The target is the DUF7734 domain-containing protein from Synechococcus elongatus.

Target sequence: MTLPIHQLEQYSLRHRDWVLRVLAEDQGKAVELLVFRGFSSSLTQPTDFDPDVPVLPASATIQSVQRFRSPYNAEQPLAPPQTWADFAAALEAE

Starting antibody Fv, with heavy (HC) and light (LC) chains each numbered sequentially: VH: EVQLVESGGGLVQPGGSLRLSCAASGFTLSDYDMHWVRKAPGKGLEWVARIELSNGKTRYADSVKGRFTISADTSKNTAYLQMNSLRAEDTAVYYCSRTYAGYSELKEYWGQGTLVTVSS VL: DIQMTQSPSSLSASVGDRVTITCRASQDITIFLAWYQEKPGKAPKLLIYSAHNLISGVPSRFSGSRSGTDFTLTISSLQPEDFATYYCQQFNDDPYTFGQGTKVEIK

Predicted starting complex, target first:
Amino acid sequence: MTLPIHQLEQYSLRHRDWVLRVLAEDQGKAVELLVFRGFSSSLTQPTDFDPDVPVLPASATIQSVQRFRSPYNAEQPLAPPQTWADFAAALEAE
Amino acid sequence: EVQLVESGGGLVQPGGSLRLSCAASGFTLSDYDMHWVRKAPGKGLEWVARIELSNGKTRYADSVKGRFTISADTSKNTAYLQMNSLRAEDTAVYYCSRTYAGYSELKEYWGQGTLVTVSS
Amino acid sequence: DIQMTQSPSSLSASVGDRVTITCRASQDITIFLAWYQEKPGKAPKLLIYSAHNLISGVPSRFSGSRSGTDFTLTISSLQPEDFATYYCQQFNDDPYTFGQGTKVEIK
Repeated sequence: MTLPIHQLEQYSLRHRDWVLRVLAEDQGKAVELLVFRGFSSSLTQPTDFDPDVPVLPASATIQSVQRFRSPYNAEQPLAPPQTWADFAAALEAE
Repeated sequence: EVQLVESGGGLVQPGGSLRLSCAASGFTLSDYDMHWVRKAPGKGLEWVARIELSNGKTRYADSVKGRFTISADTSKNTAYLQMNSLRAEDTAVYYCSRTYAGYSELKEYWGQGTLVTVSS
Repeated sequence: DIQMTQSPSSLSASVGDRVTITCRASQDITIFLAWYQEKPGKAPKLLIYSAHNLISGVPSRFSGSRSGTDFTLTISSLQPEDFATYYCQQFNDDPYTFGQGTKVEIK
């Protein structure tokens, strides 16, 4: 089973000029990530990162995904935020 | 265990050619980007080339464009750097690396490097 | 091309000192900057990716931060094994340029 965050990372490798902003919830805590060229990174907070553990575990729920052009500017999205369900459906159409 | 092993370095005269190899184990090249980075004596790190194995796209530093060619043979799980028209300033330790991995895991792996010396 | 200007080029410090190294990008790269440690005879080692994410196994005395196009690597209490040359590299756009390096030497 491919985690949603892994699917987004692979998508960012297909669209290397895009940055994906991902809003998620992990164990009741809000998480905000940027996904770019296969990497998922916290936008604002340092983390101790274990390369063998996904940045967003299976228990987390992706709430929205939004596309931006590199370099990331929060005021200049390419499209409105989409739910994971809508974004995933668009991935399958590509 | 992911490993990258460079080979093919050596002493060569100006104008000569060498082909460097980067043998990969523990992962399949086709899912990743591979890079060559060099460090010349007394100088800093210089990015040299990248190959995006998912789409075949290559990129080069201006200092090597037209002289160096990055490639890969996925059946041998090996990346290559063909270096032609070598100059003294190409003398360096050459590293291959897998950087910016595509599976949420940020694992950056470098080989131990192979020395290229361009000298009369 | 995006230029990365590192400062200082070298510094001398004692064990236990707080050390700060900066990189300035010539244009906006958001968080897409990595920090590397290089020791003689060894391959470069990734310390921090995407400006502030510490790689597993790297001691917690290392940290990274960003303010606009200015990026900082901090070593909170310098240890003997930290004497090395440090590089930033941007990966926002081709070519993926390195800073010129900062050599950290024992005082």

All structures and binding changes described here were computed predictions, not experimental observations.

## Candidate 1: HC K107V

HC K107V was predicted to diminish binding relative to the starting design. The lysine, in CDR-H3, had no consistent contact with the target, yet with valine the complex could not be placed reliably. Any role for the lysine was probably indirect, perhaps in shaping the loop.

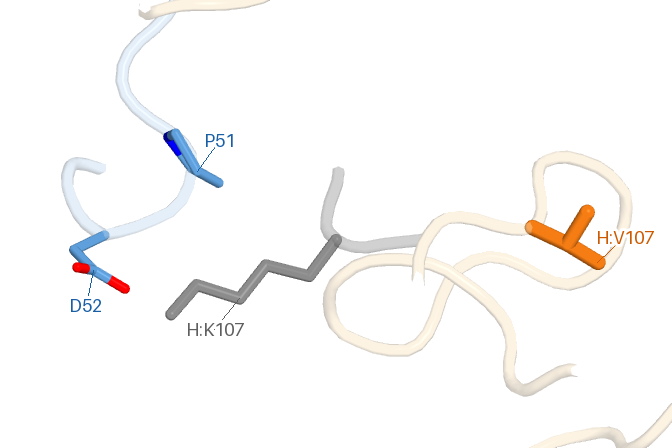
HC K107V overlaid on the earlier pose near target P51 and D52, with the old side chain gray, the new one orange and target residues blue. These views use one predicted model apiece and draw its polar contacts as dashes; some don't hold up in repeat predictions, and the text doesn't count them.

## Candidate 2: HC E105V

HC E105V, also in CDR-H3, was inferior to the starting design by the score. The glutamate had only grazed target P51 and D52. Replacing it with a small, branched hydrocarbon left the binding pose uncertain, which such faint contacts did not explain.

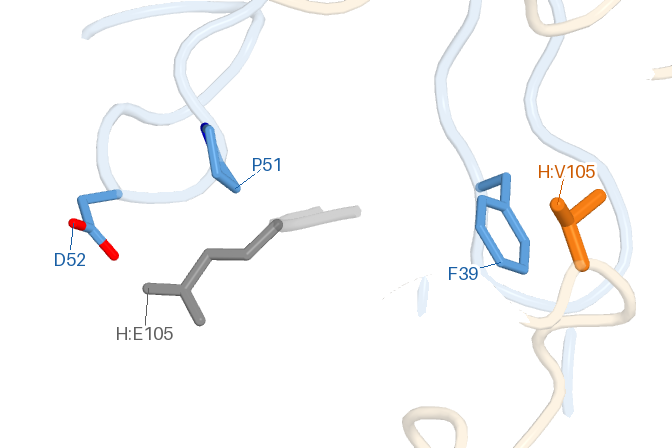
HC E105V overlaid on the earlier pose, with target F39, P51 and D52.

## Candidate 3: LC D94S

With LC D94S, the antibody was predicted to bind more weakly. This CDR-L3 aspartate lay at the edge of contact with target R37, and the serine variant had no dependable pose. Opposite charges attract even without touching closely, so the acid may have helped offset the arginine.

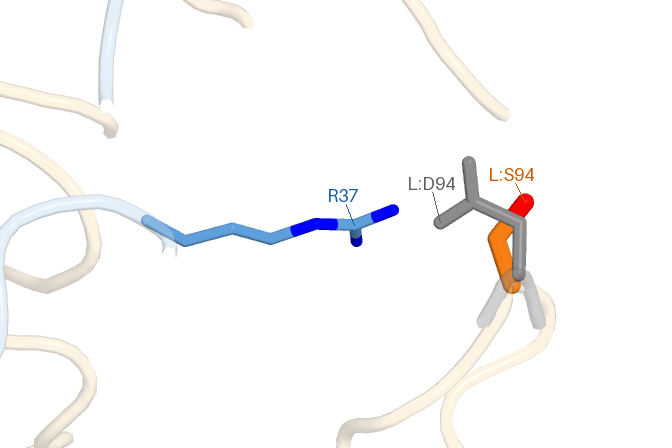
LC D94S overlaid on the earlier pose, with target R37.

## Candidate 4: LC I55Y

LC I55Y was inferior by the score, so the starting design remained the best design so far. The CDR-L2 isoleucine made no lasting target contact, and the bulkier tyrosine gave no trustworthy pose. The contacts offered no explanation.

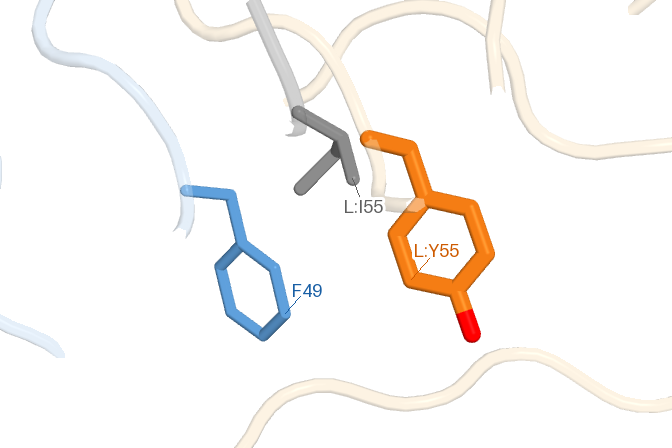
LC I55Y, with target F49.

## Candidate 5: HC S54D

HC S54D was predicted to boost binding and was carried forward. The CDR-H2 serine had merely brushed R16, in a target loop, whereas aspartate formed a salt bridge with it. HC D33 and E52 already paired with that arginine, so the mutation probably strengthened an acidic cradle around its positive charge. HC A101 also gained packing against target F39.

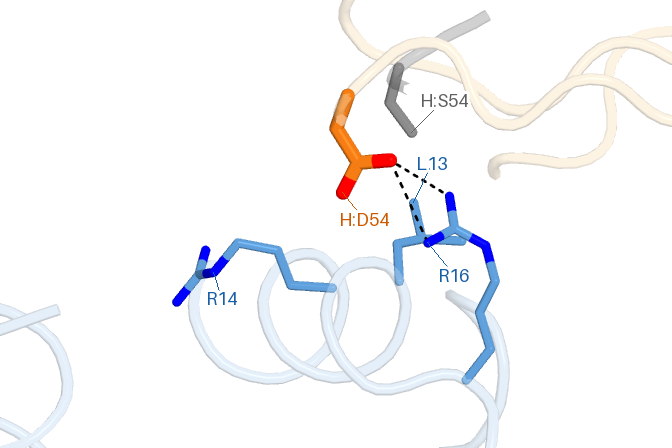
HC S54D, with target L13, R14 and R16.

## Candidate 6: HC E105Q

HC E105Q was predicted to bind much more weakly than the best design so far. The glutamate had just skimmed target P51, but glutamine, nearly identical in shape, left the pose unresolved. Both valine and glutamine removed the negative charge, suggesting that it mattered even without a visible salt bridge to the target.

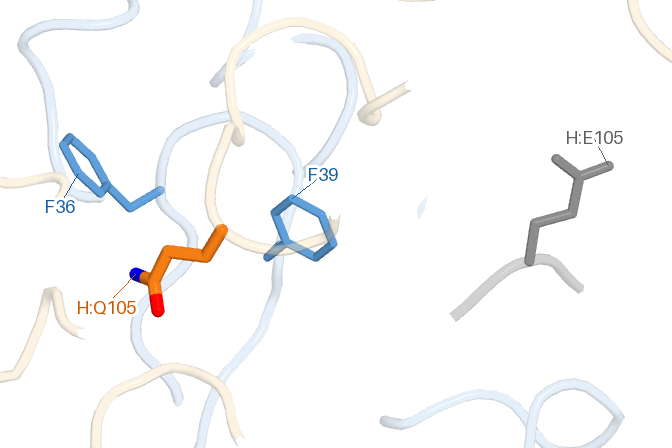
HC E105Q overlaid on the earlier pose, with target F36 and F39.

## Candidate 7: LC Y49N

LC Y49N was superior by the score and joined HC S54D in the best design so far. At this framework position beside CDR-L2, both tyrosine and asparagine packed against F39, on a target strand. With asparagine, HC Y100, LC S50 and LC N53 gained packing on that ring, while HC A101 lost it and LC S50 lost its hydrogen bond to target S41. The smaller side chain may have let its neighbors close around F39.

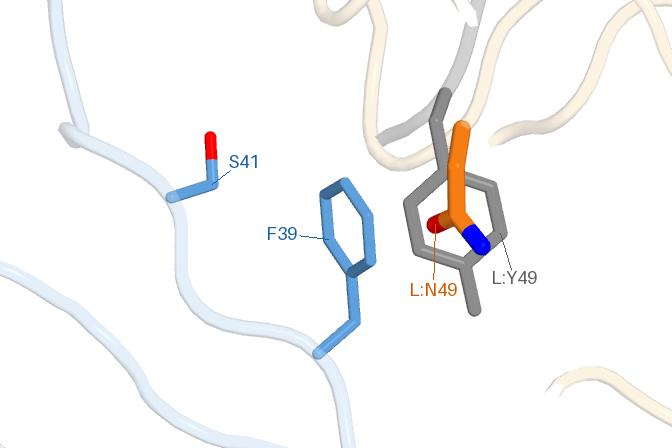
LC Y49N, with target F39 and S41.

## Candidate 8: LC L54N

The CDR-L2 mutation LC L54N was predicted to tighten binding and was kept alongside the previous two. Leucine had lightly touched target T47, D48 and F49, and asparagine only grazed F49. No new contact accounted for the gain, though a polar side chain might have suited the loop's conformation or exposure to water.

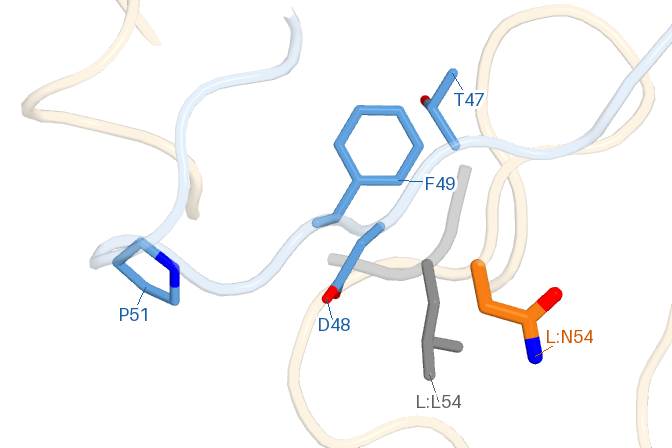
LC L54N, with target T47, D48, F49 and P51.

## Candidate 9: HC Y100K

HC Y100K was predicted to diminish binding. The CDR-H3 tyrosine had packed against target F39, while lysine held no stable contact. A flexible, charged chain was probably a poor substitute for a broad aromatic surface beside phenylalanine.

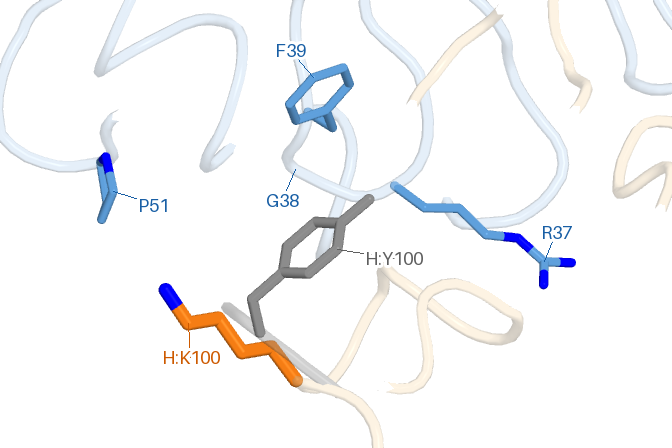
HC Y100K, with target R37, G38, F39 and P51.

## Candidate 10: LC F91A

By the score, LC F91A was far inferior to the best design so far. The CDR-L3 phenylalanine had rested against F36 on a target strand, which alanine could scarcely reach. LC N49, S50 and N53 all lost their packing on target F39, although LC S50 regained its hydrogen bond to target S41. The ring thus seemed both to cover F36 and to support the neighboring patch.

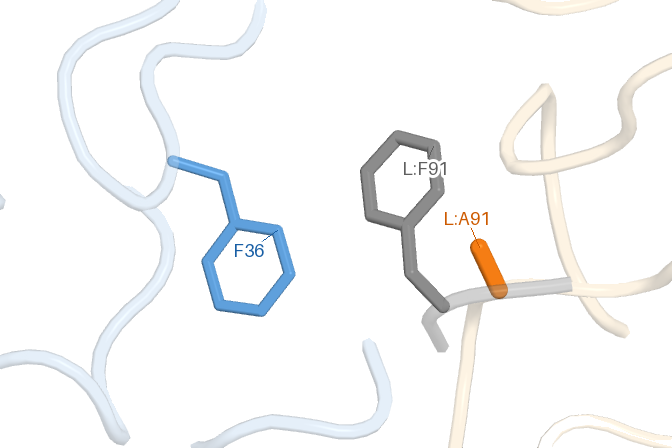
LC F91A, with target F36.

## Candidate 11: LC T30I

LC T30I, in CDR-L1, was predicted to bind more weakly. Threonine and isoleucine both packed against target Y72, so the contacts did not explain the decline. The extra hydrocarbon found no new partner, and the lost hydroxyl may have been better suited to nearby water.

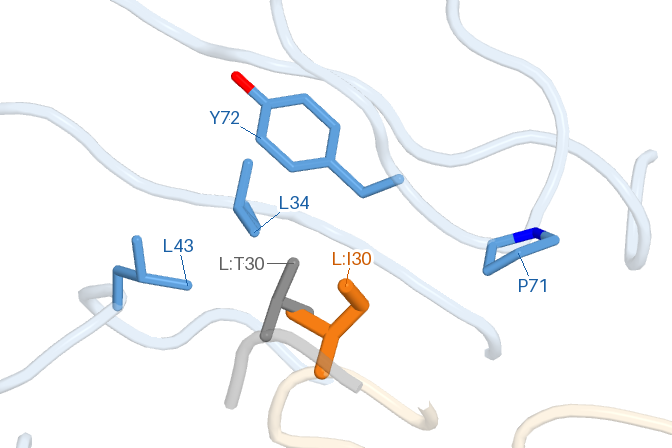
LC T30I, with target L34, L43, P71 and Y72.

## Candidate 12: LC N49Y

Restoring the original tyrosine with LC N49Y was predicted to diminish binding sharply. Either residue packed on target F39, but with tyrosine LC N53 lost its hydrogen bond to target S41. HC Y103 gained packing on target E9 and P54 and a backbone hydrogen bond to E9, without making up the difference. As in candidate 7, the smaller residue appeared to accommodate its neighbors better.

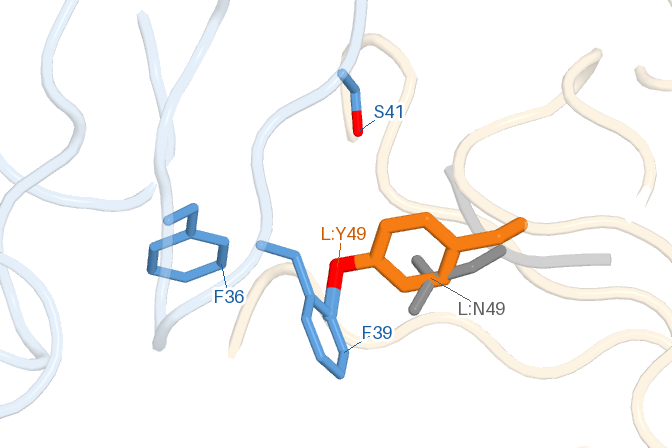
LC N49Y, with target F36, F39 and S41.

## Candidate 13: LC N53K

LC N53K was greatly inferior by the score. This CDR-L2 asparagine had packed on target F39 and F49 and hydrogen-bonded to target S41 and to both the side chain and backbone of T47. Lysine gave all that up for a hydrogen bond to the backbone of target V53. Despite new contacts elsewhere, LC S50 also came off target F39, and LC D93 off target P71. Lysine was probably too long for the niche that the compact amide filled.

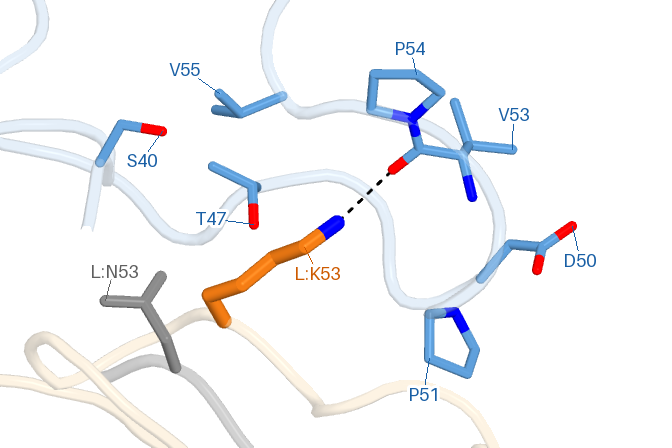
LC N53K, with target S40, T47, D50, P51, V53, P54 and V55.

## Candidate 14: LC N53S

For LC N53S, the prediction was weaker binding, though the drop was smaller than with lysine. Serine retained the hydrogen bonds to target T47 and packed on T47 and F49, and LC N49 gained packing on target F49. However, serine no longer engaged target F39 or S41. Asparagine seemed to have the length and polar groups to span both sides of this niche.

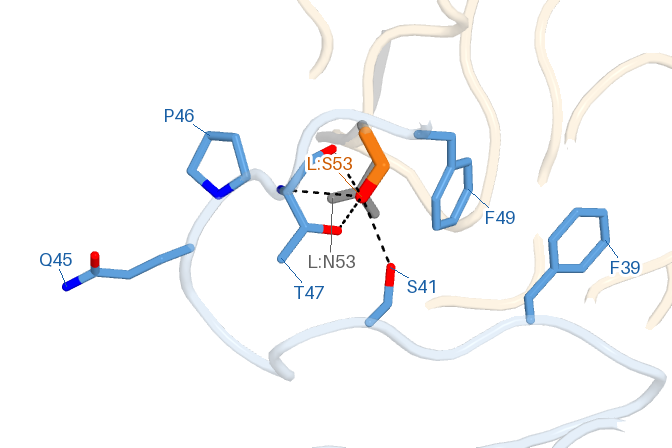
LC N53S, with target F39, S41, Q45, P46, T47 and F49.

## Candidate 15: LC S50K

LC S50K was predicted to bind far more weakly. The CDR-L2 serine had packed on target F39, whereas lysine packed against and hydrogen-bonded to target S41, and the antibody shifted. HC D33 and E52 lost their salt bridges to target R16. HC E52 paired with target R37 instead, and HC Y103 reached target F36 and Y72. A long side chain here apparently displaced the antibody enough to disrupt the heavy chain's anchor.

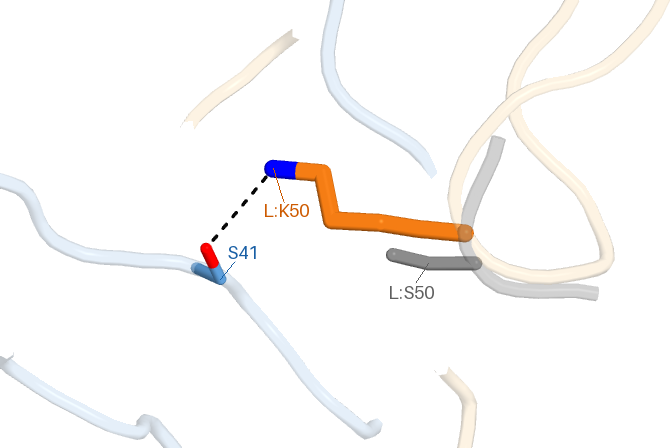
LC S50K, with the old binder overlaid on the new pose and target S41 drawn.

## Candidate 16: LC N54S

LC N54S fell well below the best design so far by the score. Where asparagine had only grazed target F49, serine packed on target D48 and made backbone-to-backbone hydrogen bonds with target T47 and F49. Meanwhile LC I31 lost its packing on target L34, and LC H52 on target Q45. Closer local contact may have come at the expense of the wider fit.

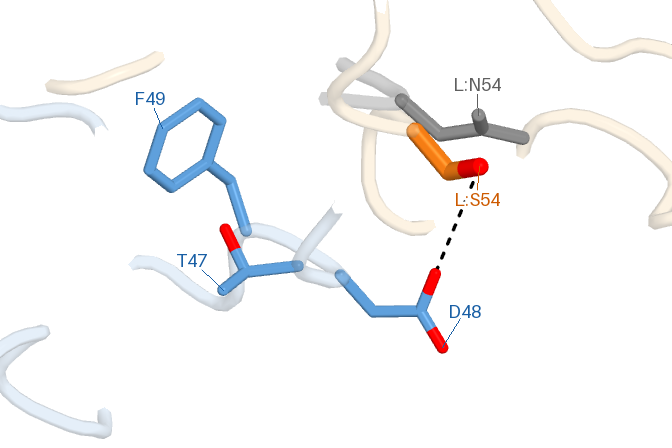
LC N54S, with target T47, D48 and F49.

## Candidate 17: LC N54G

LC N54G was predicted to diminish binding greatly. In place of asparagine's faint contact with target F49, glycine made the same backbone hydrogen bonds as serine. LC I31 again lost target L34, and LC D93 lost target P71. Both small residues may have drawn CDR-L2 inward and loosened other loops, although that would not explain asparagine's advantage over leucine.

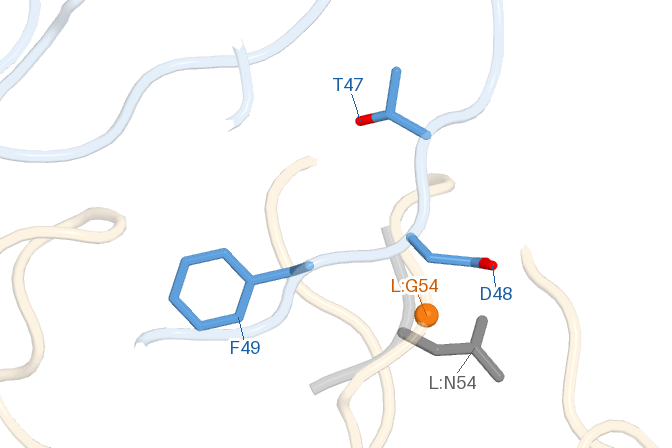
LC N54G, with target T47, D48 and F49.

## What the predictions favored

The best design overall was candidate 8, carrying HC S54D + LC Y49N + LC L54N. It was predicted to bind far more tightly than the starting design, with moderate confidence in the modelled interface.

Final sequence: VH: EVQLVESGGGLVQPGGSLRLSCAASGFTLSDYDMHWVRKAPGKGLEWVARIELDNGKTRYADSVKGRFTISADTSKNTAYLQMNSLRAEDTAVYYCSRTYAGYSELKEYWGQGTLVTVSS VL: DIQMTQSPSSLSASVGDRVTITCRASQDITIFLAWYQEKPGKAPKLLINSAHNNISGVPSRFSGSRSGTDFTLTISSLQPEDFATYYCQQFNDDPYTFGQGTKVEIK

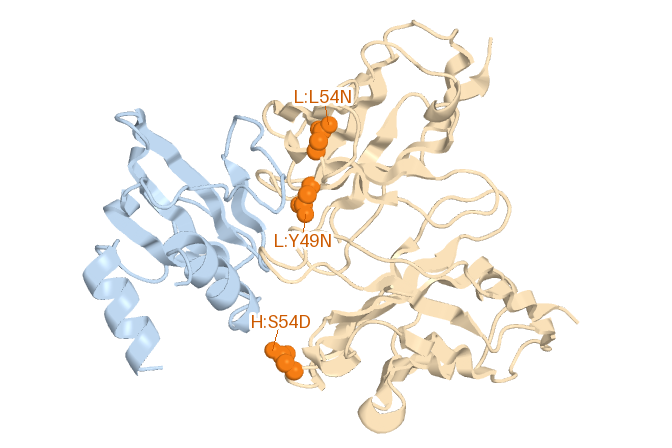
The whole final complex, with the target pale blue, the binder pale orange and the side chains that differ from the start as orange spheres.

The predictions favored acids around target R16, supplied by HC D33, E52 and D54, and aromatic rings against target F39 and F36, supplied by HC Y100 and LC F91. Near target F39, S41 and T47, they favored compact polar residues: LC N49, S50 and especially the hydrogen-bonding N53. LC I31, F32, H52 and Y96 also contacted the target, but no alternatives were tested there.

Several positions with little or no direct contact mattered too, with the predictions preferring HC E105 and K107 and LC N54, I55 and D94 to the replacements tried. They disfavored removing the aromatic rings or peripheral charges, putting tyrosine at LC 49, lysine at LC 50 or 53 or isoleucine at LC 30, and shrinking LC 53 or 54. New hydrogen bonds did not improve predicted binding when established contacts were lost with them.